# Fitting an antibody to a helical face of osmotically-inducible protein Y

The surface this antibody Fv covers is mostly helix, with a polar loop leading into it near the start of the target sequence. Exposed hydrophobic side chains sit among small polar and charged ones. The target is osmotically-inducible protein Y from Pseudoxanthomonas helianthi.

Target sequence: MPQKDSEQPLDDSMITTKVKAEMLAAKDVPGTKIEVKTVNGVVSLTGDVRSQAEADRAAEVARKVKGVANVDASGLKVVPDAGEMPKK

Starting antibody: VH: EVQLQQSGAELVKPGASVKLSCKASGYTFLVSIIYWVKQRPGQGPEWIGEIIPIDDHTKFNEKFKSKATLTVDKSSSTAYIQLSSLTSEDSAVYYCSSGAVTDDTDFAFYYWGQGTTLTVSS VL: DVVMTQTPKFLLVSAGDRVTITCKASQSVRDYLAWYQQKPGQSPKLLIYYASNRATGVPDRFTGSGYGTDFTFTISAVQAEDLAVYFCQQLMYLPLTFGGGTKLEIK

Predicted starting complex, target first:
């Protein structure tokens, strides 16, 4: 049996592309390092970010895209060694 | 200006494989969706599948899933379709197409390549 | 698969005539329907998306309407340059499917 497919595949593909476009445009989000998948308007974000602030910004960028029903950012991992040095 | 430039006509023997290309320019390739369409003479087009260049995700028409492989080369902004185990039924014009994904005109199948004619003949 | 039944298959009309082409989907596709023009020897060109929205640069004489299963494409006053094959396409369900086309000729 094939796995359940999206019930709105055109919308989901366009949402994925729009979210990626917005992340590439955002200054404080590592858009090229975040994978985006959309199923029935639910956007799942996975990948490495440098801080929780970057993760929160990525989720916020995704929520603002037209057609997004929900954002699952639980797949974003904070990896400080992405060029960030501990400070203070 | 957005342009999708497809590779030239191919004449191949049954049983062979062929790889067709679609080079994008005038648009940000990574934030696009590339569609592939087959059209035989006198028939309506058939959707083969799509690929999203930034993460290589694909979706296929099940009819073509064992026939076609979709790939991209991000550094050259080029999408590819490889067709395997060719038969005369694969003789057609193959189009790439891309969606506009920004602002007020975003929709699938907005930009089209000029098509590549594939002829499978003994 | 969603079958798109397009009628008529062929039209021969005079310049200035009103043309009506219909597509019927085998199940509801809501407004996820597009119309394309394909002139001889050319690739398809998007005319109408989401059933009724004209793509950029498409003249006002081209209109689309419908929702669910029954869709209509109209050219209000045909011009000689409109000689083409016209296709509908549903984009609600995979696989995405096209109508068989309508060949429009102008005498």

All structures and binding effects here are computed, and only experiments could confirm them. Antibody residues carry HC for the heavy chain or LC for the light chain, and untagged residues belong to the target. Numbering runs sequentially along each chain. Each step mutates the baseline, the best design so far.

## The heavy chain along the helix

Step 1 changes HC glycine 99 to leucine, in CDR-H3. The starting antibody cannot be placed reliably on the target, so the glycine has no contacts to describe. Predicted affinity increases greatly, and the mutant becomes the baseline. HC Leu99 rests against Met14, probably giving the methionine a hydrophobic partner that glycine cannot supply.

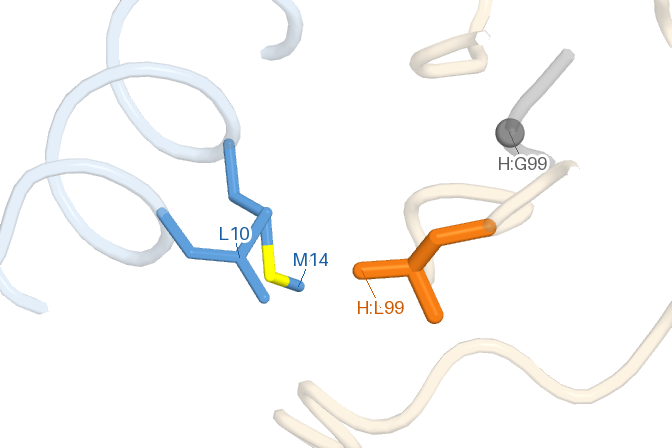
HC glycine 99 to leucine, with the old residue gray, the new one orange, and target Leu10 and Met14 blue. Throughout, dashed lines are the polar contacts of just the one model drawn; some don't hold up in repeat predictions, and the text doesn't count them.

Step 2 changes HC leucine 30 to tyrosine, in CDR-H1, where the leucine grazes Thr17. Predicted affinity is lower, and the mutation is dropped. The tyrosine finds no lasting partner, and HC Ile54 loses Thr17. A bulky ring here may disturb the neighbouring loops.

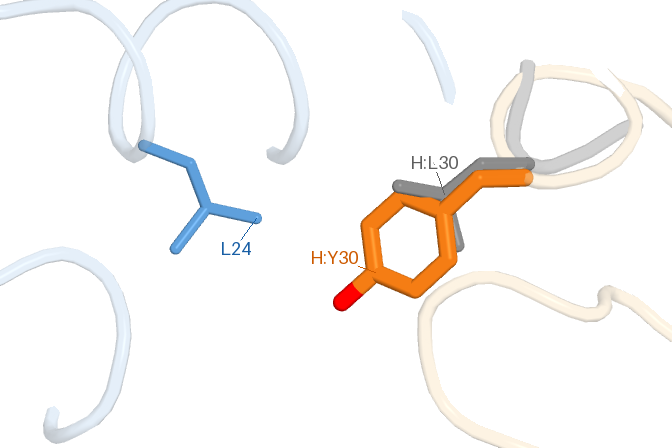
HC leucine 30 to tyrosine, shown with target Leu24.

## Both chains around the start of the helix

Step 3 combines HC isoleucine 52 to threonine, HC phenylalanine 107 to serine and LC leucine 91 to glutamate. The isoleucine lies against Ser13, the phenylalanine covers Leu10, Asp11 and Met14, and the leucine meets Leu10. The modelled interface deteriorates severely, so the baseline stands. No reliable binding position remains. Putting polar and charged groups around Leu10 and Met14 is a plausible cause, though the mutations cannot be judged separately.

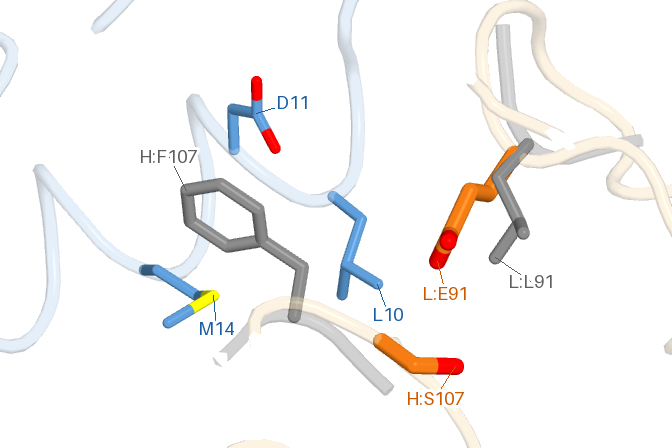
LC leucine 91 to glutamate and HC phenylalanine 107 to serine, overlaid on the earlier pose with target Leu10, Asp11 and Met14.

Step 4 changes LC tyrosine 32 to leucine. This CDR-L1 tyrosine leans on Gln8 and hydrogen-bonds to it and to Asp11. The mutant is predicted to bind more weakly and is set aside. Leucine makes no steady contact, and although HC Val31 gains Ala21, contacts with Glu7, Met14 and Thr17 are lost elsewhere. This polar patch probably needs the tyrosine's reach and hydroxyl.

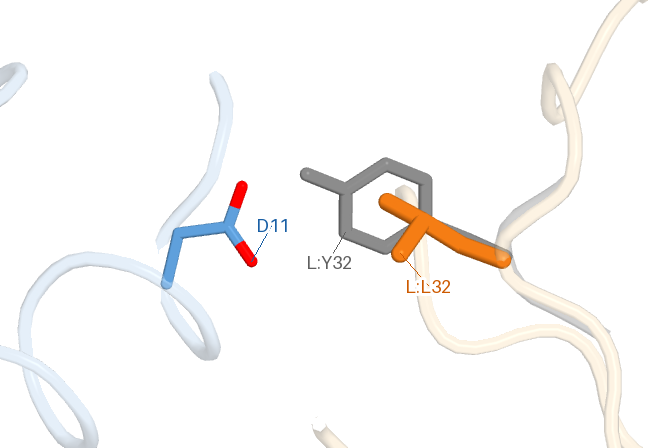
LC tyrosine 32 to leucine near target Asp11, with the earlier antibody overlaid on the new pose.

Step 5 pairs HC isoleucine 54 to valine with LC methionine 92 to phenylalanine. The isoleucine, in CDR-H2, spans Thr17, Lys20, Ala21 and Leu24, while the methionine, in CDR-L3, touches Glu7. Predicted affinity decreases sharply, and neither is kept. The antibody shifts: LC Phe92 meets Pro9 and Leu10 and bonds backbone to backbone with the latter, but HC Val54 disengages, and other contacts with Glu7, Gln8 and Thr17 go. The shift seems to cost more than the local gain is worth.

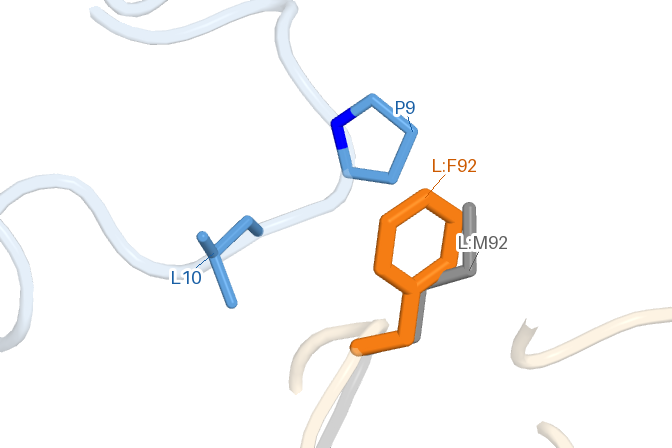
LC methionine 92 to phenylalanine near target Pro9 and Leu10, with the earlier antibody overlaid on the new pose.

Step 6 changes HC leucine 99 to glycine and LC tyrosine 50 to histidine. The leucine sits on Met14, and the CDR-L2 tyrosine hydrogen-bonds to Asp11. The pair is predicted to be very harmful and is discarded. Neither replacement holds the target, HC Ile54 loses Thr17, and HC Val101 loses Met14. Undoing step 1 likely contributes, and histidine may be too short to reach the aspartate.

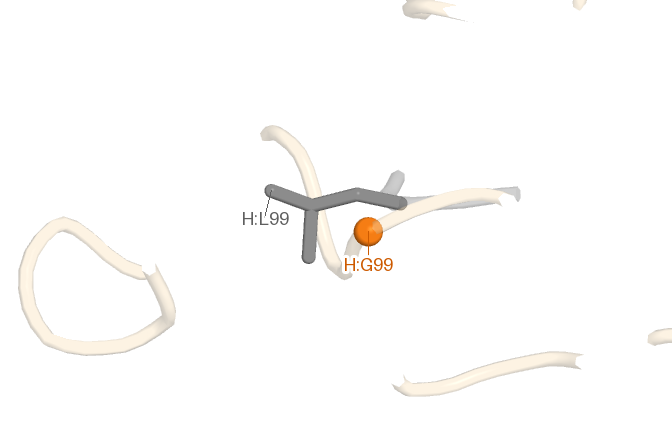
HC leucine 99 to glycine, with the earlier antibody overlaid on the new pose.

## CDR-L3 and the approach to the helix

Step 7 changes LC methionine 92 to glycine and LC tyrosine 93 to histidine. Both original side chains lie against Glu7. Predicted affinity is higher, and both mutations join the baseline. The new residues brush Ser6, Glu7 and Pro9, with the glycine also skimming Gln8. Such faint contacts do not explain the gain, although less bulk may leave the target's loop more room.

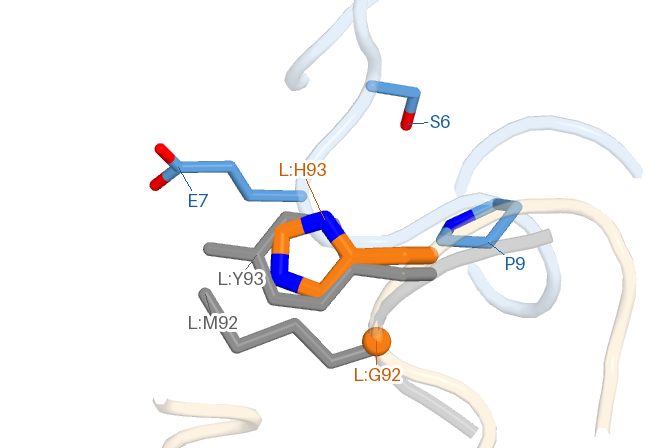
LC methionine 92 to glycine and LC tyrosine 93 to histidine, with target Ser6, Glu7 and Pro9.

Step 8 changes LC glycine 92 to alanine and LC leucine 94 to phenylalanine. The glycine skims Ser6 through Pro9, and the leucine rests on Pro9. This variant is predicted to bind much more weakly, leaving the baseline in place. Its contacts are essentially the same and offer no explanation. Crowding is one possibility, since both residues grow.

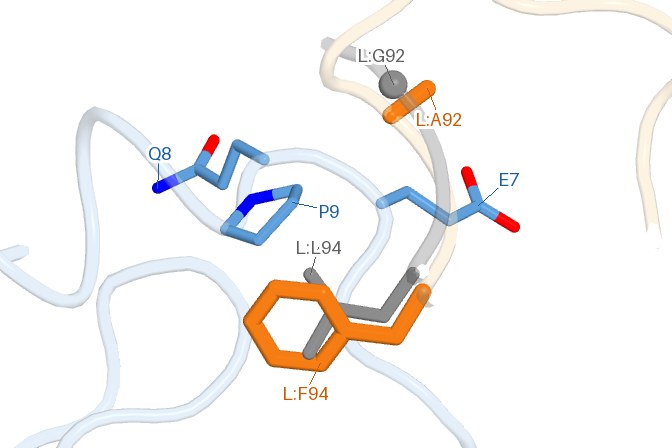
LC glycine 92 to alanine and LC leucine 94 to phenylalanine, with target Glu7, Gln8 and Pro9.

Step 9 changes LC leucine 91 to glutamine and LC leucine 96 to tyrosine. The former contacts Leu10, while the latter only just reaches Pro9. The modelled interface improves, and both are carried forward. LC Gln91 still meets Leu10, while LC Tyr96 covers Pro9 and Leu10 and hydrogen-bonds to the Leu10 backbone. Elsewhere, HC Lys59 gains a hydrogen bond to Ser13, and HC Leu99 loses contact with Leu10. Tyrosine plausibly suits the start of a helix, where backbone groups lack partners, but the gain belongs to the pair.

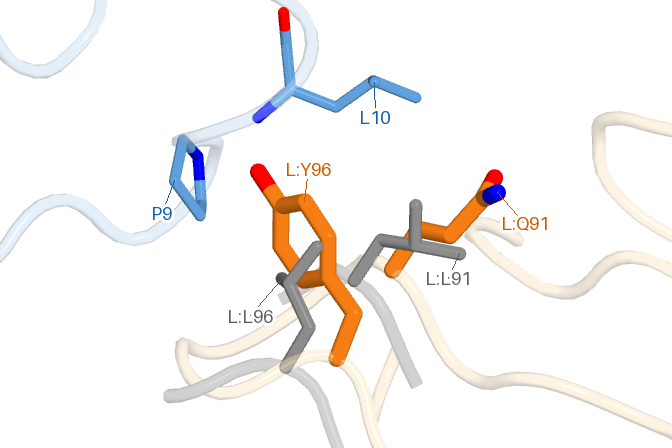
LC leucine 91 to glutamine and LC leucine 96 to tyrosine, with target Pro9 and Leu10.

## The helix face and its edges

Step 10 changes HC leucine 30 to alanine, at the glancing contact with Thr17. Predicted affinity is about the same, so the baseline keeps leucine. Alanine grazes Thr17 too, and HC Asp55 gains contact with Lys20. Read alongside step 2, this suggests an edge position that tolerates a smaller residue better than a ring.

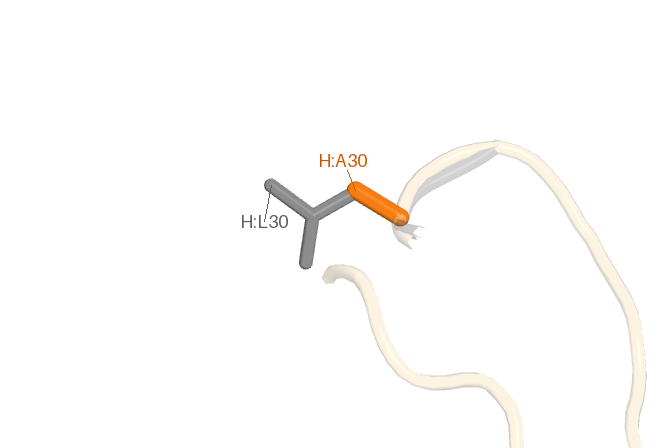
A close view of HC leucine 30 to alanine.

Step 11 combines HC isoleucine 54 to tyrosine with HC phenylalanine 107 to glutamate. In this baseline the isoleucine touches Lys20, Ala21 and Leu24, and the phenylalanine has no consistent partner. Predicted affinity is far lower, and both are dropped. The tyrosine keeps Lys20 but reaches over to Thr32 and Ile34, hydrogen-bonding to the backbones of Gly31 and Ile34. HC Ile33 loses Met14, and HC Ile52 loses Ser13. The new bonds may not repay the lost helix packing, and the glutamate's charge could add a cost.

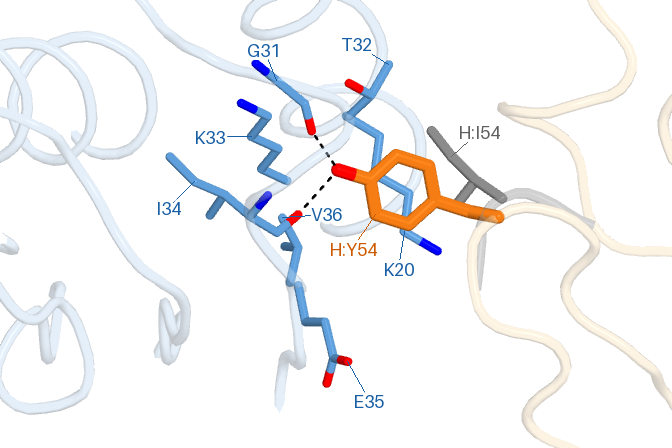
HC isoleucine 54 to tyrosine with target Lys20 and Gly31 through Val36, the earlier antibody overlaid on the new pose.

Step 12 changes HC isoleucine 54 to alanine and LC tyrosine 96 to leucine. The isoleucine covers Lys20, Ala21 and Leu24, and the tyrosine holds Pro9 and Leu10. Together they are predicted to be harmful, and the baseline stays. Alanine reaches only Lys20, while leucine grazes Pro9 and cannot make the backbone hydrogen bond. HC Asp55 gains Lys20 and LC Tyr32 bonds to Gln8, apparently too little to offset the thinner packing at both ends of the helix.

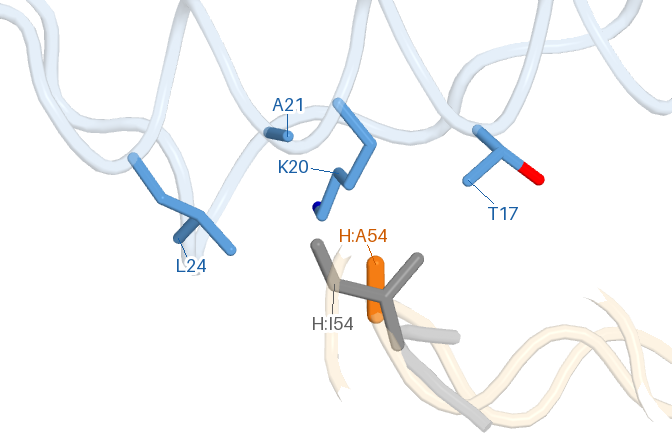
HC isoleucine 54 to alanine, with target Thr17, Lys20, Ala21 and Leu24.

Step 13 brings HC serine 32 to tyrosine, HC valine 101 to isoleucine and LC tyrosine 96 to phenylalanine. The serine brushes Thr17, the valine meets Met14 and Thr17, and LC Tyr96 holds Pro9 and Leu10. Predicted affinity decreases, and none is retained. HC Tyr32 still only brushes Thr17, HC Ile101 trades Thr17 for Lys18, and LC Phe96 keeps its packing without the backbone bond. The missing hydroxyl is a reasonable suspect, but its effect is not isolated.

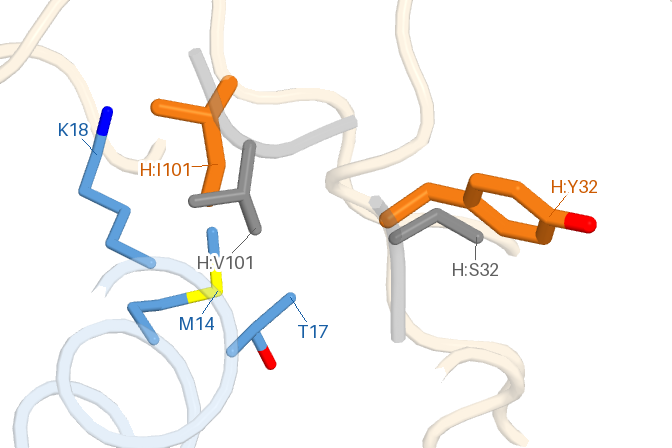
HC valine 101 to isoleucine and HC serine 32 to tyrosine, with target Met14, Thr17 and Lys18.

Step 14 changes HC lysine 59 to proline, in CDR-H2, where the lysine hydrogen-bonds to Ser13. The modelled interface deteriorates, so lysine remains. Proline has no lasting contact, though HC Ile54 regains Thr17. Losing the hydrogen bond probably matters, and proline may also strain the local backbone.

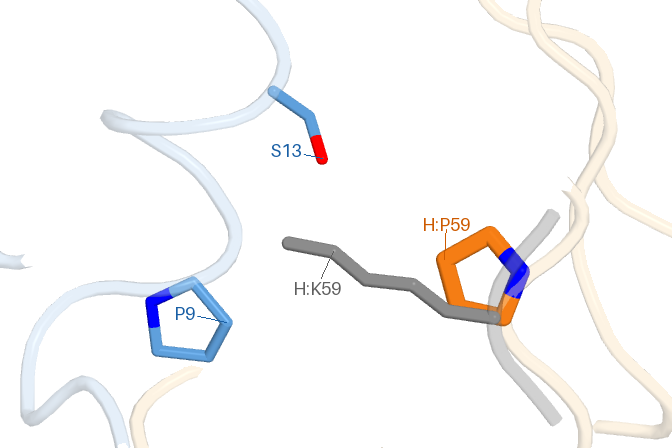
HC lysine 59 to proline, with target Pro9 and Ser13.

Step 15 changes HC histidine 57 to glycine in CDR-H2, plus HC threonine 105 to serine and HC phenylalanine 109 to glutamate in CDR-H3. None of the original residues consistently touches the target. The variant is predicted to bind more tightly and becomes the baseline. HC Ser105 just reaches Lys66, and the others remain out of contact. These contacts leave the improvement unexplained.

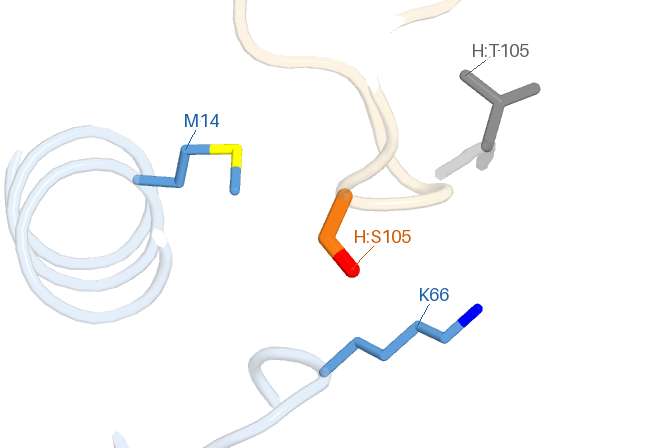
HC threonine 105 to serine with target Met14 and Lys66, the earlier antibody overlaid on the new pose.

Step 16 combines HC leucine 30 to histidine, HC isoleucine 52 to serine and LC arginine 30 to alanine. The leucine grazes Thr17, the isoleucine lies across Ser13 and Thr17, and the arginine hydrogen-bonds to the Glu7 backbone. Predicted affinity decreases greatly, and the variant is rejected. The histidine and alanine have no steady partners, the serine only skims Thr17, and HC Val101 loses Met14. A new salt bridge from HC Asp106 to Lys66 seems unable to compensate for a looser hold on both helix and loop.

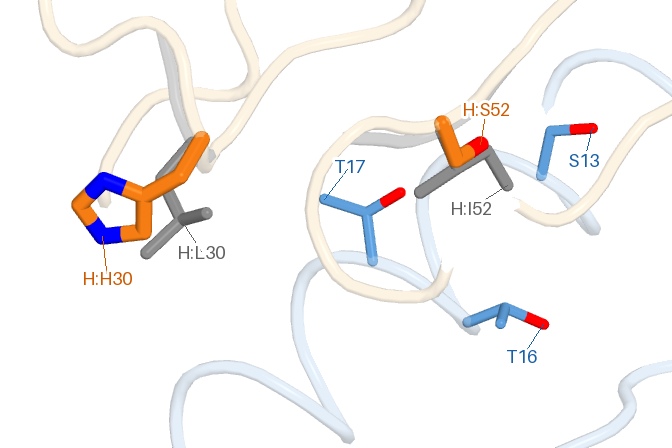
HC isoleucine 52 to serine and HC leucine 30 to histidine, with target Ser13, Thr16 and Thr17.

## The whole interface

The best design comes from step 15, with predicted affinity far higher than at the start. It carries HC Gly57, HC Leu99, HC Ser105 and HC Glu109, together with LC Gln91, LC Gly92, LC His93 and LC Tyr96.

Final antibody: VH: EVQLQQSGAELVKPGASVKLSCKASGYTFLVSIIYWVKQRPGQGPEWIGEIIPIDDGTKFNEKFKSKATLTVDKSSSTAYIQLSSLTSEDSAVYYCSSLAVTDDSDFAEYYWGQGTTLTVSS VL: DVVMTQTPKFLLVSAGDRVTITCKASQSVRDYLAWYQQKPGQSPKLLIYYASNRATGVPDRFTGSGYGTDFTFTISAVQAEDLAVYFCQQQGHLPYTFGGGTKLEIK

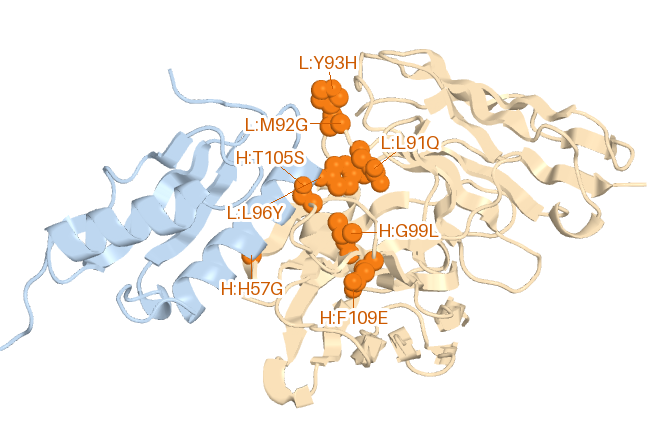
The final complex, with the target pale blue, the antibody pale orange, and side chains that differ from the start as orange spheres.

The predictions favor hydrophobic cover along the helix. HC Leu99 on Met14 has the clearest support, and HC Ile33 and HC Val101 share that methionine. HC Phe107 covers Leu10, HC Ile52 spans Ser13 and Thr17, and HC Ile54 meets Lys20, Ala21 and Leu24. Isoleucine looks preferable at those last two positions, although it is only replaced alongside other mutations.

Around this core, the models favor polar groups with enough reach: LC Tyr32 and LC Tyr50 for Asp11, LC Tyr96 for the Leu10 backbone, LC Arg30 for the Glu7 backbone, and HC Lys59 with HC Glu50 for Ser13. HC Asp103 adds a salt bridge to Lys18.

They argue against small polar or charged replacements in the hydrophobic core, a ring at HC position 30 and, more tentatively, added bulk at LC positions 92 and 94. New contacts at the rim are not predicted to make up for a looser hold on the helix.